User: One lysine stands out in this target site. It sits on a helix and carries a positive charge, yet its neighbors there include greasy residues. The target is a DUF4169 family protein from Vibrio, and the binder is an antibody Fv with a heavy-chain and a light-chain, each numbered straight along its own sequence rather than by an antibody scheme.
Target sequence: MPKDRNLVNFSEEYELNNRLKRNNKRQTEENRQKLKNIGDKAKKQLNKTRLTHEELDNAIERNQDKLD
Starting antibody: VH: QVQLLESGGKLVKPGGSLRLSCAASGFTFSEYLMIWIRQAPGKGLEWISYITEDDFIIIYADSLMGRFTISRDNAKNSLYLQMNSLRTEDTAVYYCARGKPVESSKGKGRVVPGHWGQGTLVTVSS VL: DIVMTQSPLSLPVTPGEPASISCRSSQSLVDSKGVNYLEWYLQKPGQSPQLLIYLASNRESGVPDRFSGSGSGTDFTLKISRVEAEDAGVYYCMQSLSSEMTFGGGTKVEIK

Predicted structure:
Amino acid sequence: MPKDRNLVNFSEEYELNNRLKRNNKRQTEENRQKLKNIGDKAKKQLNKTRLTHEELDNAIERNQDKLD
Amino acid sequence: QVQLLESGGKLVKPGGSLRLSCAASGFTFSEYLMIWIRQAPGKGLEWISYITEDDFIIIYADSLMGRFTISRDNAKNSLYLQMNSLRTEDTAVYYCARGKPVESSKGKGRVVPGHWGQGTLVTVSS
Amino acid sequence: DIVMTQSPLSLPVTPGEPASISCRSSQSLVDSKGVNYLEWYLQKPGQSPQLLIYLASNRESGVPDRFSGSGSGTDFTLKISRVEAEDAGVYYCMQSLSSEMTFGGGTKVEIK
């Protein structure tokens, strides 16, 4: 499918940093790990193995207090 | 046995507000993604929103333009839909549904509407 | 939005006869693993919808085996091998590939 670029690659540091920057969060290794944890919970609740950028941004928006 | 009972539907004027409730019983409510779907009279089904188990993810249909807010109270086994700035085109039967994670032999699907409540009618008219 | 198109709009059927309902999506619903993100619902007169088929071909618990789903990608079919009076109602397909789920317009099955 031509939509793979809409999916988050959690192994790519720059993708995690882009999401942190977009949400005005510090681009630290600690925050990148917390973001991976947010992603894991979202995947479980949505029954998915990968998330779209929109899905991850929605999860970040509702969990801003978990990121520095 | 799974039961979902919507309430709060009534006649309201355009521009008004209304809060719908969905009371759940017969299952562990806090373990399920919950969904609102509506059906205008004589029309088909339209998904509105879902909310995951602990409010971690909330998604709305783009067409609602921020007028509706989904919420849940797991201690009361209840799902809610706050509707503001109501329009005549919001007239519909509103259903709540329990999310069902689906899977086939080839892999996982998403979470889809499984068990549905009876619906509650909202009429928006002058 | 992914547009779901059903045909026919209305389907009168004699009891005991087969019925076939078509659903076409504006985008492919199959992923790289071969999973088809397509559901079928039945809304009987005066009732709320009920899940019949998930992921194109999997019957929900309690659904009689006269119901079968097939298809892949953009073209899907629901078949009822021998229609019974209780099968009357409106059948909807729904895509679940997107977070914003969308339904087809419905096919009304009437028993003659």
How does the starting antibody meet that lysine?

Advisor: The lysine is target Lys41. Heavy-chain Asp54, in CDR-H2, forms a salt bridge with it and also hydrogen-bonds target Gln45. Next along the loop, heavy-chain Phe56 lies against target Ile38, Lys41, Ala42, Gln45 and Asn63. CDR-H3 reaches target Asn47, and the light-chain sits near target Met1 and Glu55. All of this, structures and outcomes alike, is computed from predicted models of the interface, not measured. Whether any of these antibodies really binds is unknown.

User: Start with CDR-H2. Following heavy-chain Glu53 to Gln, how does the binder compare with the reference, which for now is the starting antibody?

Advisor: It is predicted to bind comparably, so the reference stays as it is. Glu53 rests against target Gln45, and Gln53 does the same. The two side chains are nearly the same size, so losing the negative charge probably matters little here.

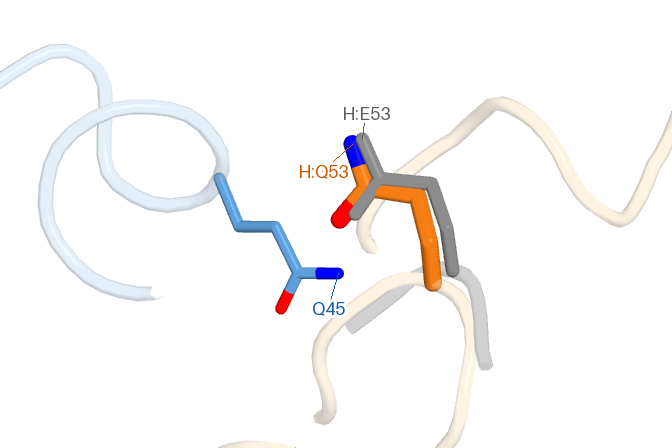
Heavy-chain Glu53 to Gln beside target Gln45, with the old side chain gray, the new one orange and the target blue. Here and below, any dashes link polar atoms that lie close in one sampled model; the discussion ignores those that don't recur across predictions.

User: Assuming a variant with heavy-chain Leu33 to Tyr, light-chain Ser28 to Glu and light-chain Val30 to Trp were built, would it beat the reference?

Advisor: Probably not; it is predicted to fall short, and the reference is kept. Leu33, in CDR-H1, lightly touches target Gln45 and Leu46, while Ser28 and Val30, in CDR-L1, graze target Met1. With the mutations, the model settles on no trustworthy placement for any of the three. They may be too bulky for spots where the originals fit closely, but nothing here separates their effects.

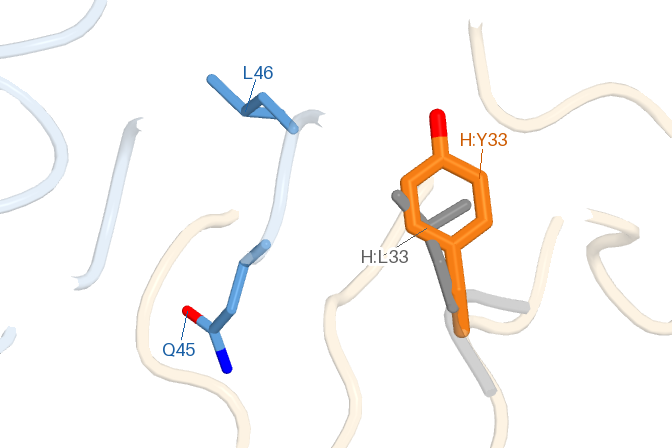
Heavy-chain Leu33 to Tyr, with target Gln45 and Leu46.

User: Does heavy-chain Leu33 to Arg, on its own, tend to improve or spoil binding to the target?

Advisor: It is predicted to spoil it, by a large margin, so the reference doesn't change. Leu33 makes only light contact with target Gln45 and Leu46, and the model finds no reliable position for Arg33. A likely reason is that a long, charged side chain replaces a greasy one beside Leu46, in a region already rich in lysine.

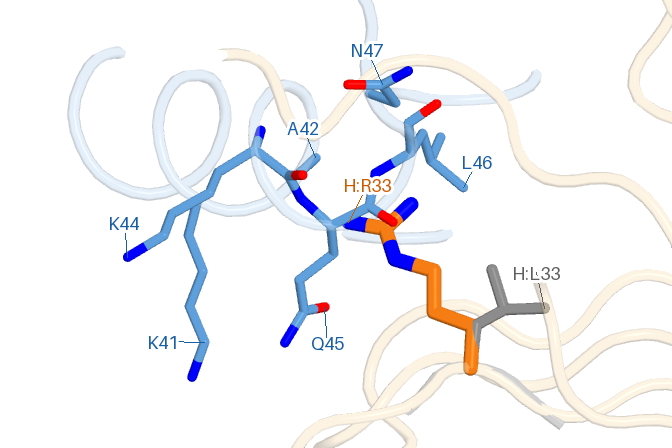
Heavy-chain Leu33 to Arg, laid onto the earlier design's pose, with target Lys41, Ala42, Lys44, Gln45, Leu46 and Asn47.

User: Over to the light-chain. Is predicted binding worse or better with Asp31 to Gly in CDR-L1?

Advisor: Worse, and by a lot; the reference stands. Asp31 only grazes target Met1, and the variant gives no dependable pose. So slight a contact doesn't account for so large a predicted loss. The mutation does remove both a charge and a side chain, but which of these matters is unclear.

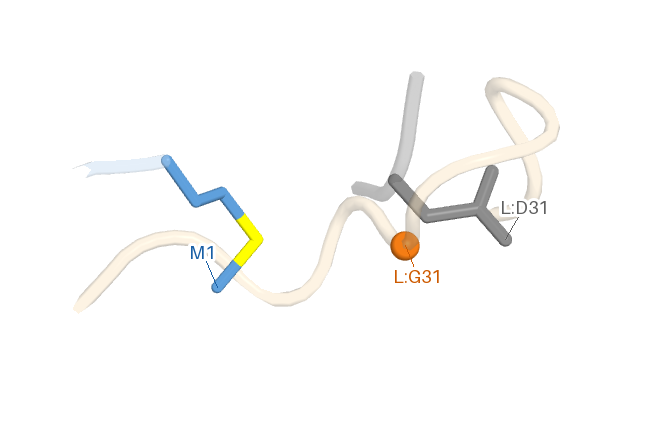
Light-chain Asp31 to Gly, laid onto the earlier design's pose, with target Met1.

User: Following heavy-chain Pro101 to Val together with light-chain Val30 to Met and light-chain Asp31 to Gly, how does the binder compare with the reference?

Advisor: It is predicted to bind worse, and the reference is retained. Pro101, in CDR-H3, sits against target Asn47, while Val30 and Asp31 skim target Met1. None of the replacements is placed with confidence. Asp31 to Gly is harmful alone, so it may contribute here, but the shares of the other two can't be told apart.

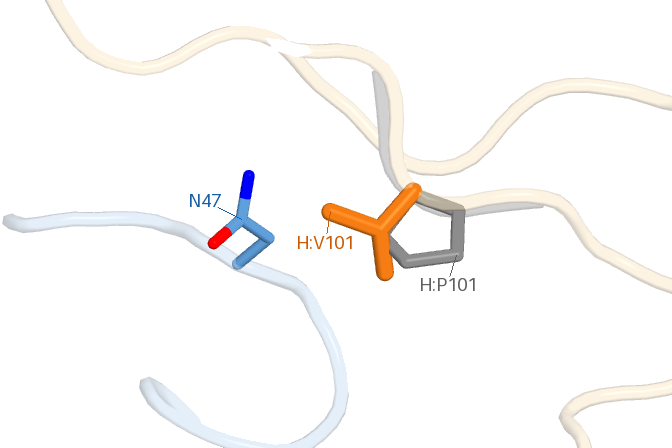
Heavy-chain Pro101 to Val, with target Asn47.

User: Assuming the heavy-chain Asp55 to Gly variant were built, would it beat the reference?

Advisor: Most likely, yes: it is predicted to bind better and becomes the new reference. Asp55, in CDR-H2, makes only slight contact with target Arg62, although their charges are opposite. In the variant, Gly55 hydrogen-bonds Arg62 through its backbone, while neighboring Phe56 loses its contact with target Gln45. Glycine has no side chain and is more flexible, which may help the loop approach the target.

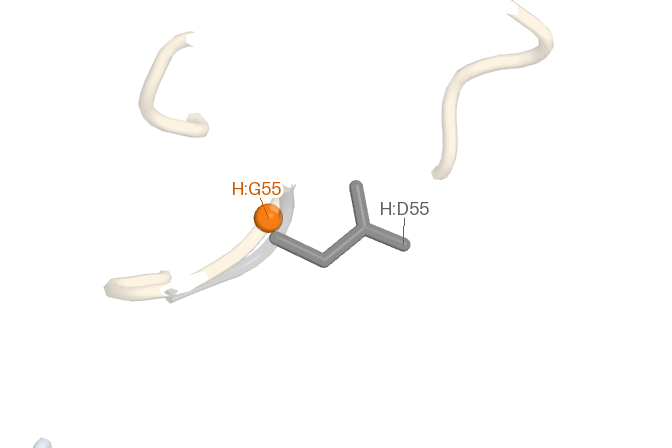
Heavy-chain Asp55 to Gly, with no target residue close enough to be drawn.

User: With Gly55 in place, do heavy-chain Glu53 to Gln, heavy-chain Gly109 to Asp and light-chain Leu97 to Pro together tend to improve or spoil binding?

Advisor: They are predicted to improve it, and all three mutations are carried forward. Glu53 now only skims target Gln45, whereas Gln53 rests firmly against it. In CDR-H3, Gly109 gives up a backbone hydrogen bond to target Asn47, and Asp109 just grazes Asn47 and Lys48. Heavy-chain Arg110 also loses its contact with Lys48. Position 97, in CDR-L3, has no steady target contact before or after. With more contacts lost than gained, the interface doesn't explain the gain, and no single mutation can be credited.

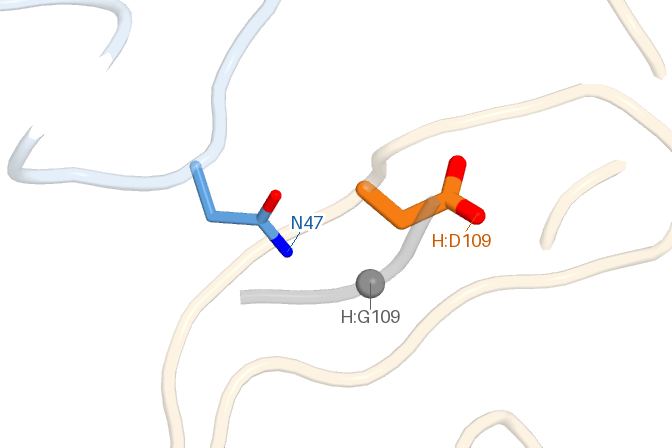
Heavy-chain Gly109 to Asp, with target Asn47.

User: Is predicted binding worse or better with heavy-chain Thr52 to Tyr?

Advisor: Much worse, so the reference is unchanged. Thr52, in CDR-H2, hydrogen-bonds target Gln45 and lies against it. Tyr52 has no trustworthy placement. It keeps a hydroxyl but adds a large ring, so size is the likelier problem.

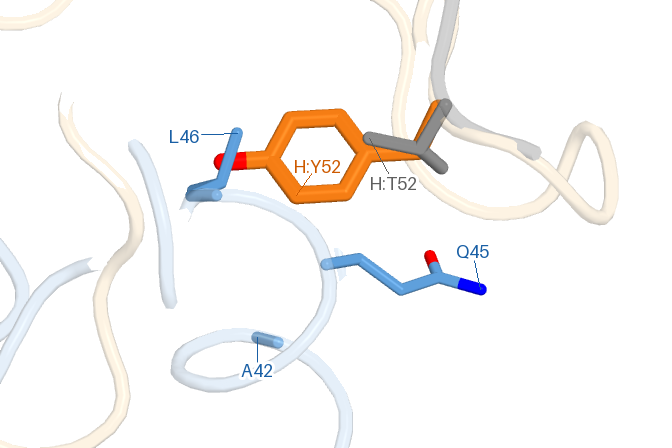
Heavy-chain Thr52 to Tyr, laid onto the earlier design's pose, with target Ala42, Gln45 and Leu46.

User: Now three mutations in CDR-H3. Following heavy-chain Glu103 to Ser, Lys106 to Ser and Asp109 to Gly, how does the binder compare with the reference?

Advisor: It is predicted to bind better, and this variant becomes the reference. Glu103 has no steady target contact, but Ser103 hydrogen-bonds target Asn47. Position 106 touches nothing steadily either way, and position 109, now glycine again, still only skims Asn47 and Lys48. Nearby, heavy-chain Lys108 swaps its contact with Asn47 for a hydrogen bond to target Thr49, Arg110 regains its place against Lys48, and light-chain Ser28 forms a backbone-to-backbone hydrogen bond with target Met1. A small, polar serine plausibly suits Asn47, though the three mutations aren't separated.

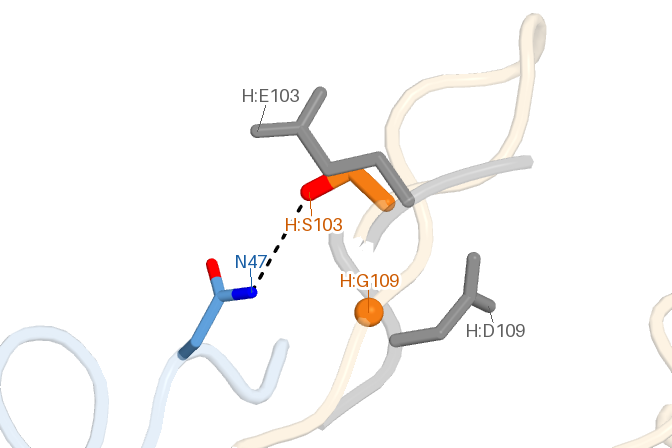
Heavy-chain Asp109 to Gly and Glu103 to Ser, with target Asn47.

User: Assuming a variant with heavy-chain Pro101 to Lys, heavy-chain Gly114 to Ala and light-chain Lys33 to Glu were built, would it beat the reference?

Advisor: Probably not; the two are predicted to be even, and the reference stays. Pro101 rests against target Asn47. Lys101 keeps that contact and adds a side-chain hydrogen bond to the backbone of target Lys44. Against this, heavy-chain Lys108 loses its hydrogen bond to Thr49, which may offset the gain. Position 114, in CDR-H3, and light-chain position 33, in CDR-L1, have no steady target contact in either version.

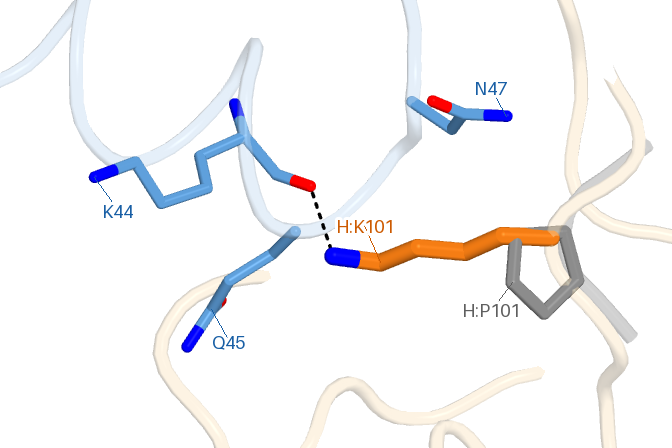
Heavy-chain Pro101 to Lys, with target Lys44, Gln45 and Asn47.

User: Back to CDR-H2. Do heavy-chain Gly55 to Asp, Phe56 to Leu and Ile58 to Gly together tend to improve or spoil binding?

Advisor: They are predicted to spoil it badly, and the reference is kept. Gly55 hydrogen-bonds target Arg62 through its backbone. Phe56 covers target Ile38, Lys41, Ala42, Ala59 and Asn63. Ile58 makes a backbone hydrogen bond to target Asn58 and lies against Arg62. None of the new residues has a reliable position. Much greasy surface goes with Phe56 and Ile58, a plausible cause, though the damage can't be assigned to one mutation.

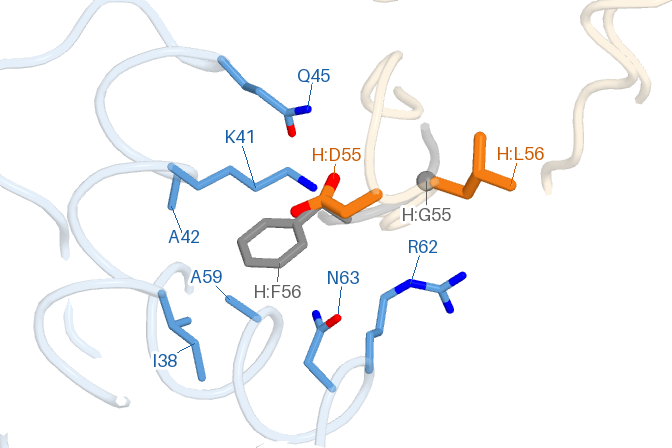
Heavy-chain Phe56 to Leu and Gly55 to Asp, laid onto the earlier design's pose, with target Ile38, Lys41, Ala42, Gln45, Ala59, Arg62 and Asn63.

User: Is predicted binding worse or better with heavy-chain Leu33 to Asn, Pro101 to Glu and Ser103 to Thr?

Advisor: Far worse, and the reference holds. Leu33 lightly touches target Gln45 and Leu46, Pro101 sits against target Asn47, and Ser103 hydrogen-bonds Asn47. The model places none of the replacements dependably. Asn33 puts a polar group where a greasy one sat beside Leu46, which may hurt, but the three mutations remain entangled.

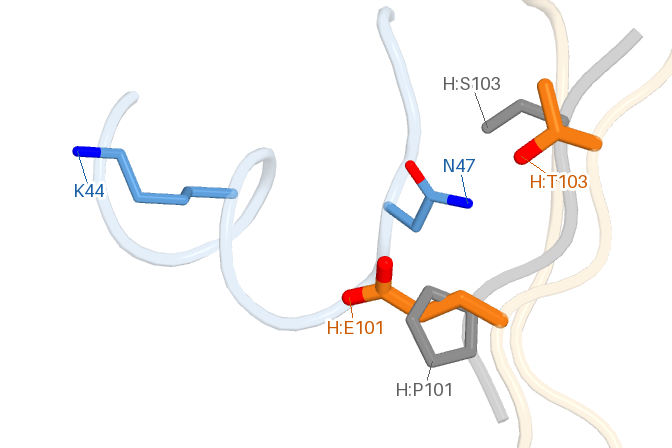
Heavy-chain Pro101 to Glu and Ser103 to Thr, with target Lys44 and Asn47.

User: Following heavy-chain Ile57 to Ala, heavy-chain Ser103 to Phe and light-chain Ser98 to Val, how does the binder compare with the reference?

Advisor: It is predicted to bind far worse, so nothing is carried forward. Ile57, in CDR-H2, fits against target Ala42 and Leu46; Ala57 loses both and merely grazes Arg62. Phe103 rests against Asn47 but gives up the hydrogen bond made by Ser103. In CDR-L3, Val98 gains a firmer contact with target Pro2. Heavy-chain Thr52, Phe56 and Ile59 also pick up contacts, while Arg110 loses a backbone-to-backbone hydrogen bond with Asn47. The smaller alanine leaves less greasy surface against Leu46, a likely part of the loss, though not an isolated one.

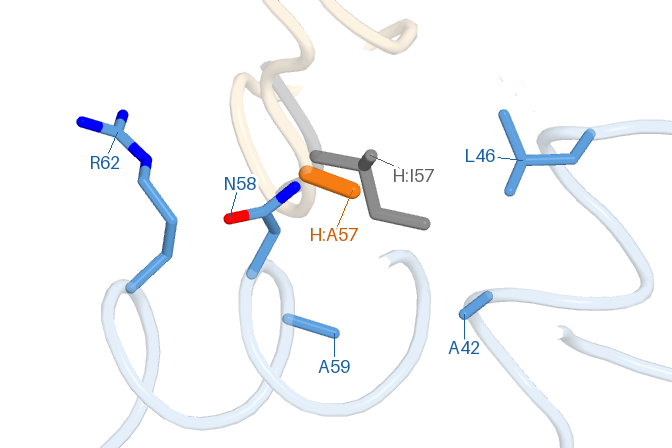
Heavy-chain Ile57 to Ala, with target Ala42, Leu46, Asn58, Ala59 and Arg62.

User: Assuming the light-chain Lys33 to Glu variant were built, with no other mutation, would it beat the reference?

Advisor: Probably not; they are predicted to be even, and the reference remains. Neither Lys33 nor Glu33 has a steady target contact. Even a full reversal of charge seems to matter little at this CDR-L1 position, probably because it lies away from the contact surface.

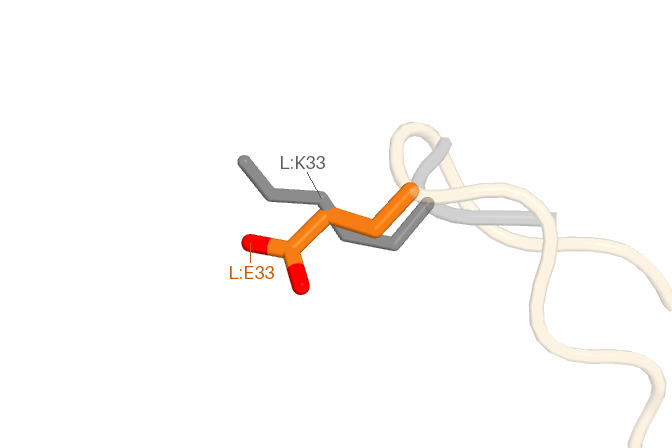
Light-chain Lys33 to Glu, with no target residue close enough to be drawn.

User: Do heavy-chain Ile58 to Thr, light-chain Leu29 to Ala and light-chain Tyr37 to Phe together tend to improve or spoil binding?

Advisor: They are predicted to do neither, and the reference stays put. Thr58 keeps both the backbone hydrogen bond to target Asn58 and the contact with Arg62. In CDR-L1, Leu29 loses a light touch on target Met1, and Tyr37 loses a firmer one. Light-chain Ser99 also drops its hydrogen bond to target Glu54, while heavy-chain Thr52, Phe56 and Ile59 gain contacts. These changes may roughly cancel.

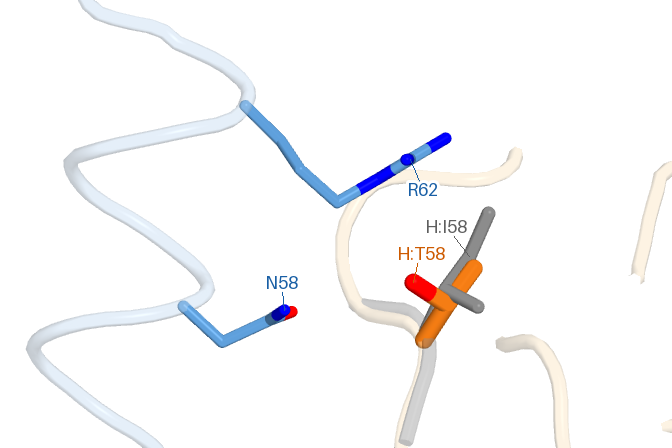
Heavy-chain Ile58 to Thr, with target Asn58 and Arg62.

User: Is predicted binding worse or better with heavy-chain Lys108 to Gln, heavy-chain Gly109 to Tyr and light-chain Val30 to Ser?

Advisor: Far worse; the reference is unchanged. Lys108 hydrogen-bonds target Thr49 and rests against it, but Gln108 only skims it. Tyr109 gains a contact with target Asn47, as does heavy-chain Val111, yet Ser103 loses its hydrogen bond there. Ser30 no longer touches Met1. The bulky Tyr109 may disturb its CDR-H3 neighbors, but the mutations aren't tested apart.

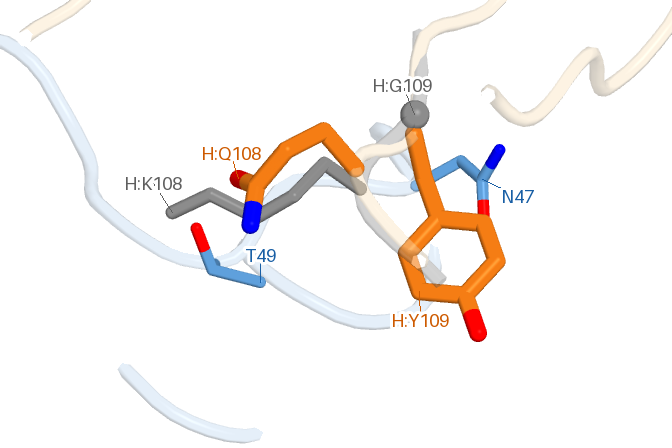
Heavy-chain Gly109 to Tyr and Lys108 to Gln, with target Asn47 and Thr49.

User: Following heavy-chain Thr52 to Ile, light-chain Leu29 to Met and light-chain Tyr37 to Phe, how does the binder compare with the reference?

Advisor: It is predicted to bind far worse, and the reference is kept. Thr52 hydrogen-bonds target Gln45; Ile52 can't, though it lies against Gln45 and Leu46. Heavy-chain Gln53 and Asp54 gain backbone hydrogen bonds to Gln45, but Ile57 loses Ala42 and Leu46, and Phe56 trades Ile38 for Arg62. Met29 and Phe37 lose their contacts with Met1. Losing the hydroxyl at position 52 is a plausible contributor, not a proven one.

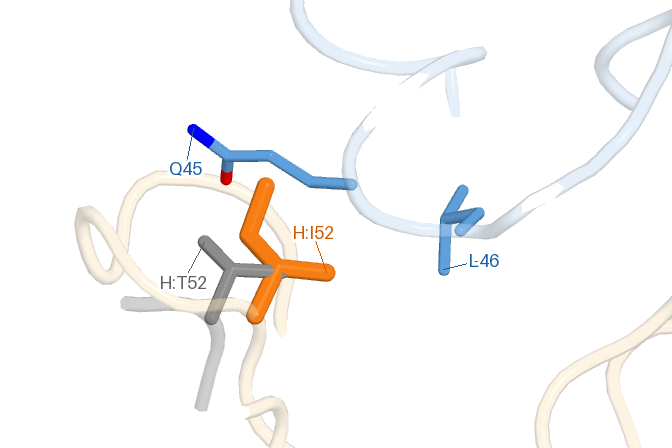
Heavy-chain Thr52 to Ile, with target Gln45 and Leu46.

User: Which design is best overall, and how does it differ from the start?

Advisor: It is the variant with Ser103, Ser106 and Gly109. Relative to the start it carries heavy-chain Glu53 to Gln, Asp55 to Gly, Glu103 to Ser and Lys106 to Ser, plus light-chain Leu97 to Pro. It is predicted to bind far better than the starting antibody, though confidence in its modeled interface is only moderate.
Final antibody: VH: QVQLLESGGKLVKPGGSLRLSCAASGFTFSEYLMIWIRQAPGKGLEWISYITQDGFIIIYADSLMGRFTISRDNAKNSLYLQMNSLRTEDTAVYYCARGKPVSSSSGKGRVVPGHWGQGTLVTVSS VL: DIVMTQSPLSLPVTPGEPASISCRSSQSLVDSKGVNYLEWYLQKPGQSPQLLIYLASNRESGVPDRFSGSGSGTDFTLKISRVEAEDAGVYYCMQSPSSEMTFGGGTKVEIK

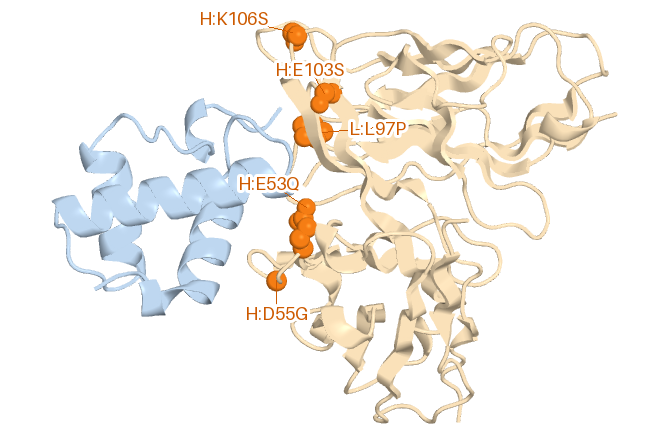
The whole final complex, with the target pale blue, the binder pale orange and the side chains that differ from the start shown as orange spheres.

User: What does this target want from a binder?

Advisor: The predictions favor a CDR-H2 that carries much of the interface. At heavy-chain position 52 they favor a small side chain with a hydroxyl, facing Gln45: Tyr fails alone, and Ile fails in company. Asp54 pairs with Lys41 and is never varied, so keeping it is the cautious choice. Gly55 is favored over Asp. Phe56 and Ile57 supply greasy surface for the helices, and the variants that shrink them do badly, though always alongside other mutations. Position 58 seems to tolerate Thr, while Gly appears only in a failing combination. Position 53 accepts Glu or Gln.

In CDR-H3, the predictions favor a small serine at 103 near Asn47 and a lysine at 108 near Thr49, both with the doubt that comes from grouped mutations. Position 101 appears to accept Pro or Lys, while Val and Glu occur only in losing groups. Position 109 is best left as glycine, since Tyr sits in a failing group and Asp gives mixed evidence.

Elsewhere, the predictions favor keeping the greasy heavy-chain Leu33, where Arg is harmful alone and Tyr and Asn fail in groups, and keeping light-chain Asp31. Light-chain position 33 looks free to vary. The main things to avoid are bulk at 52, charge at heavy-chain 33 and loss of greasy surface along CDR-H2.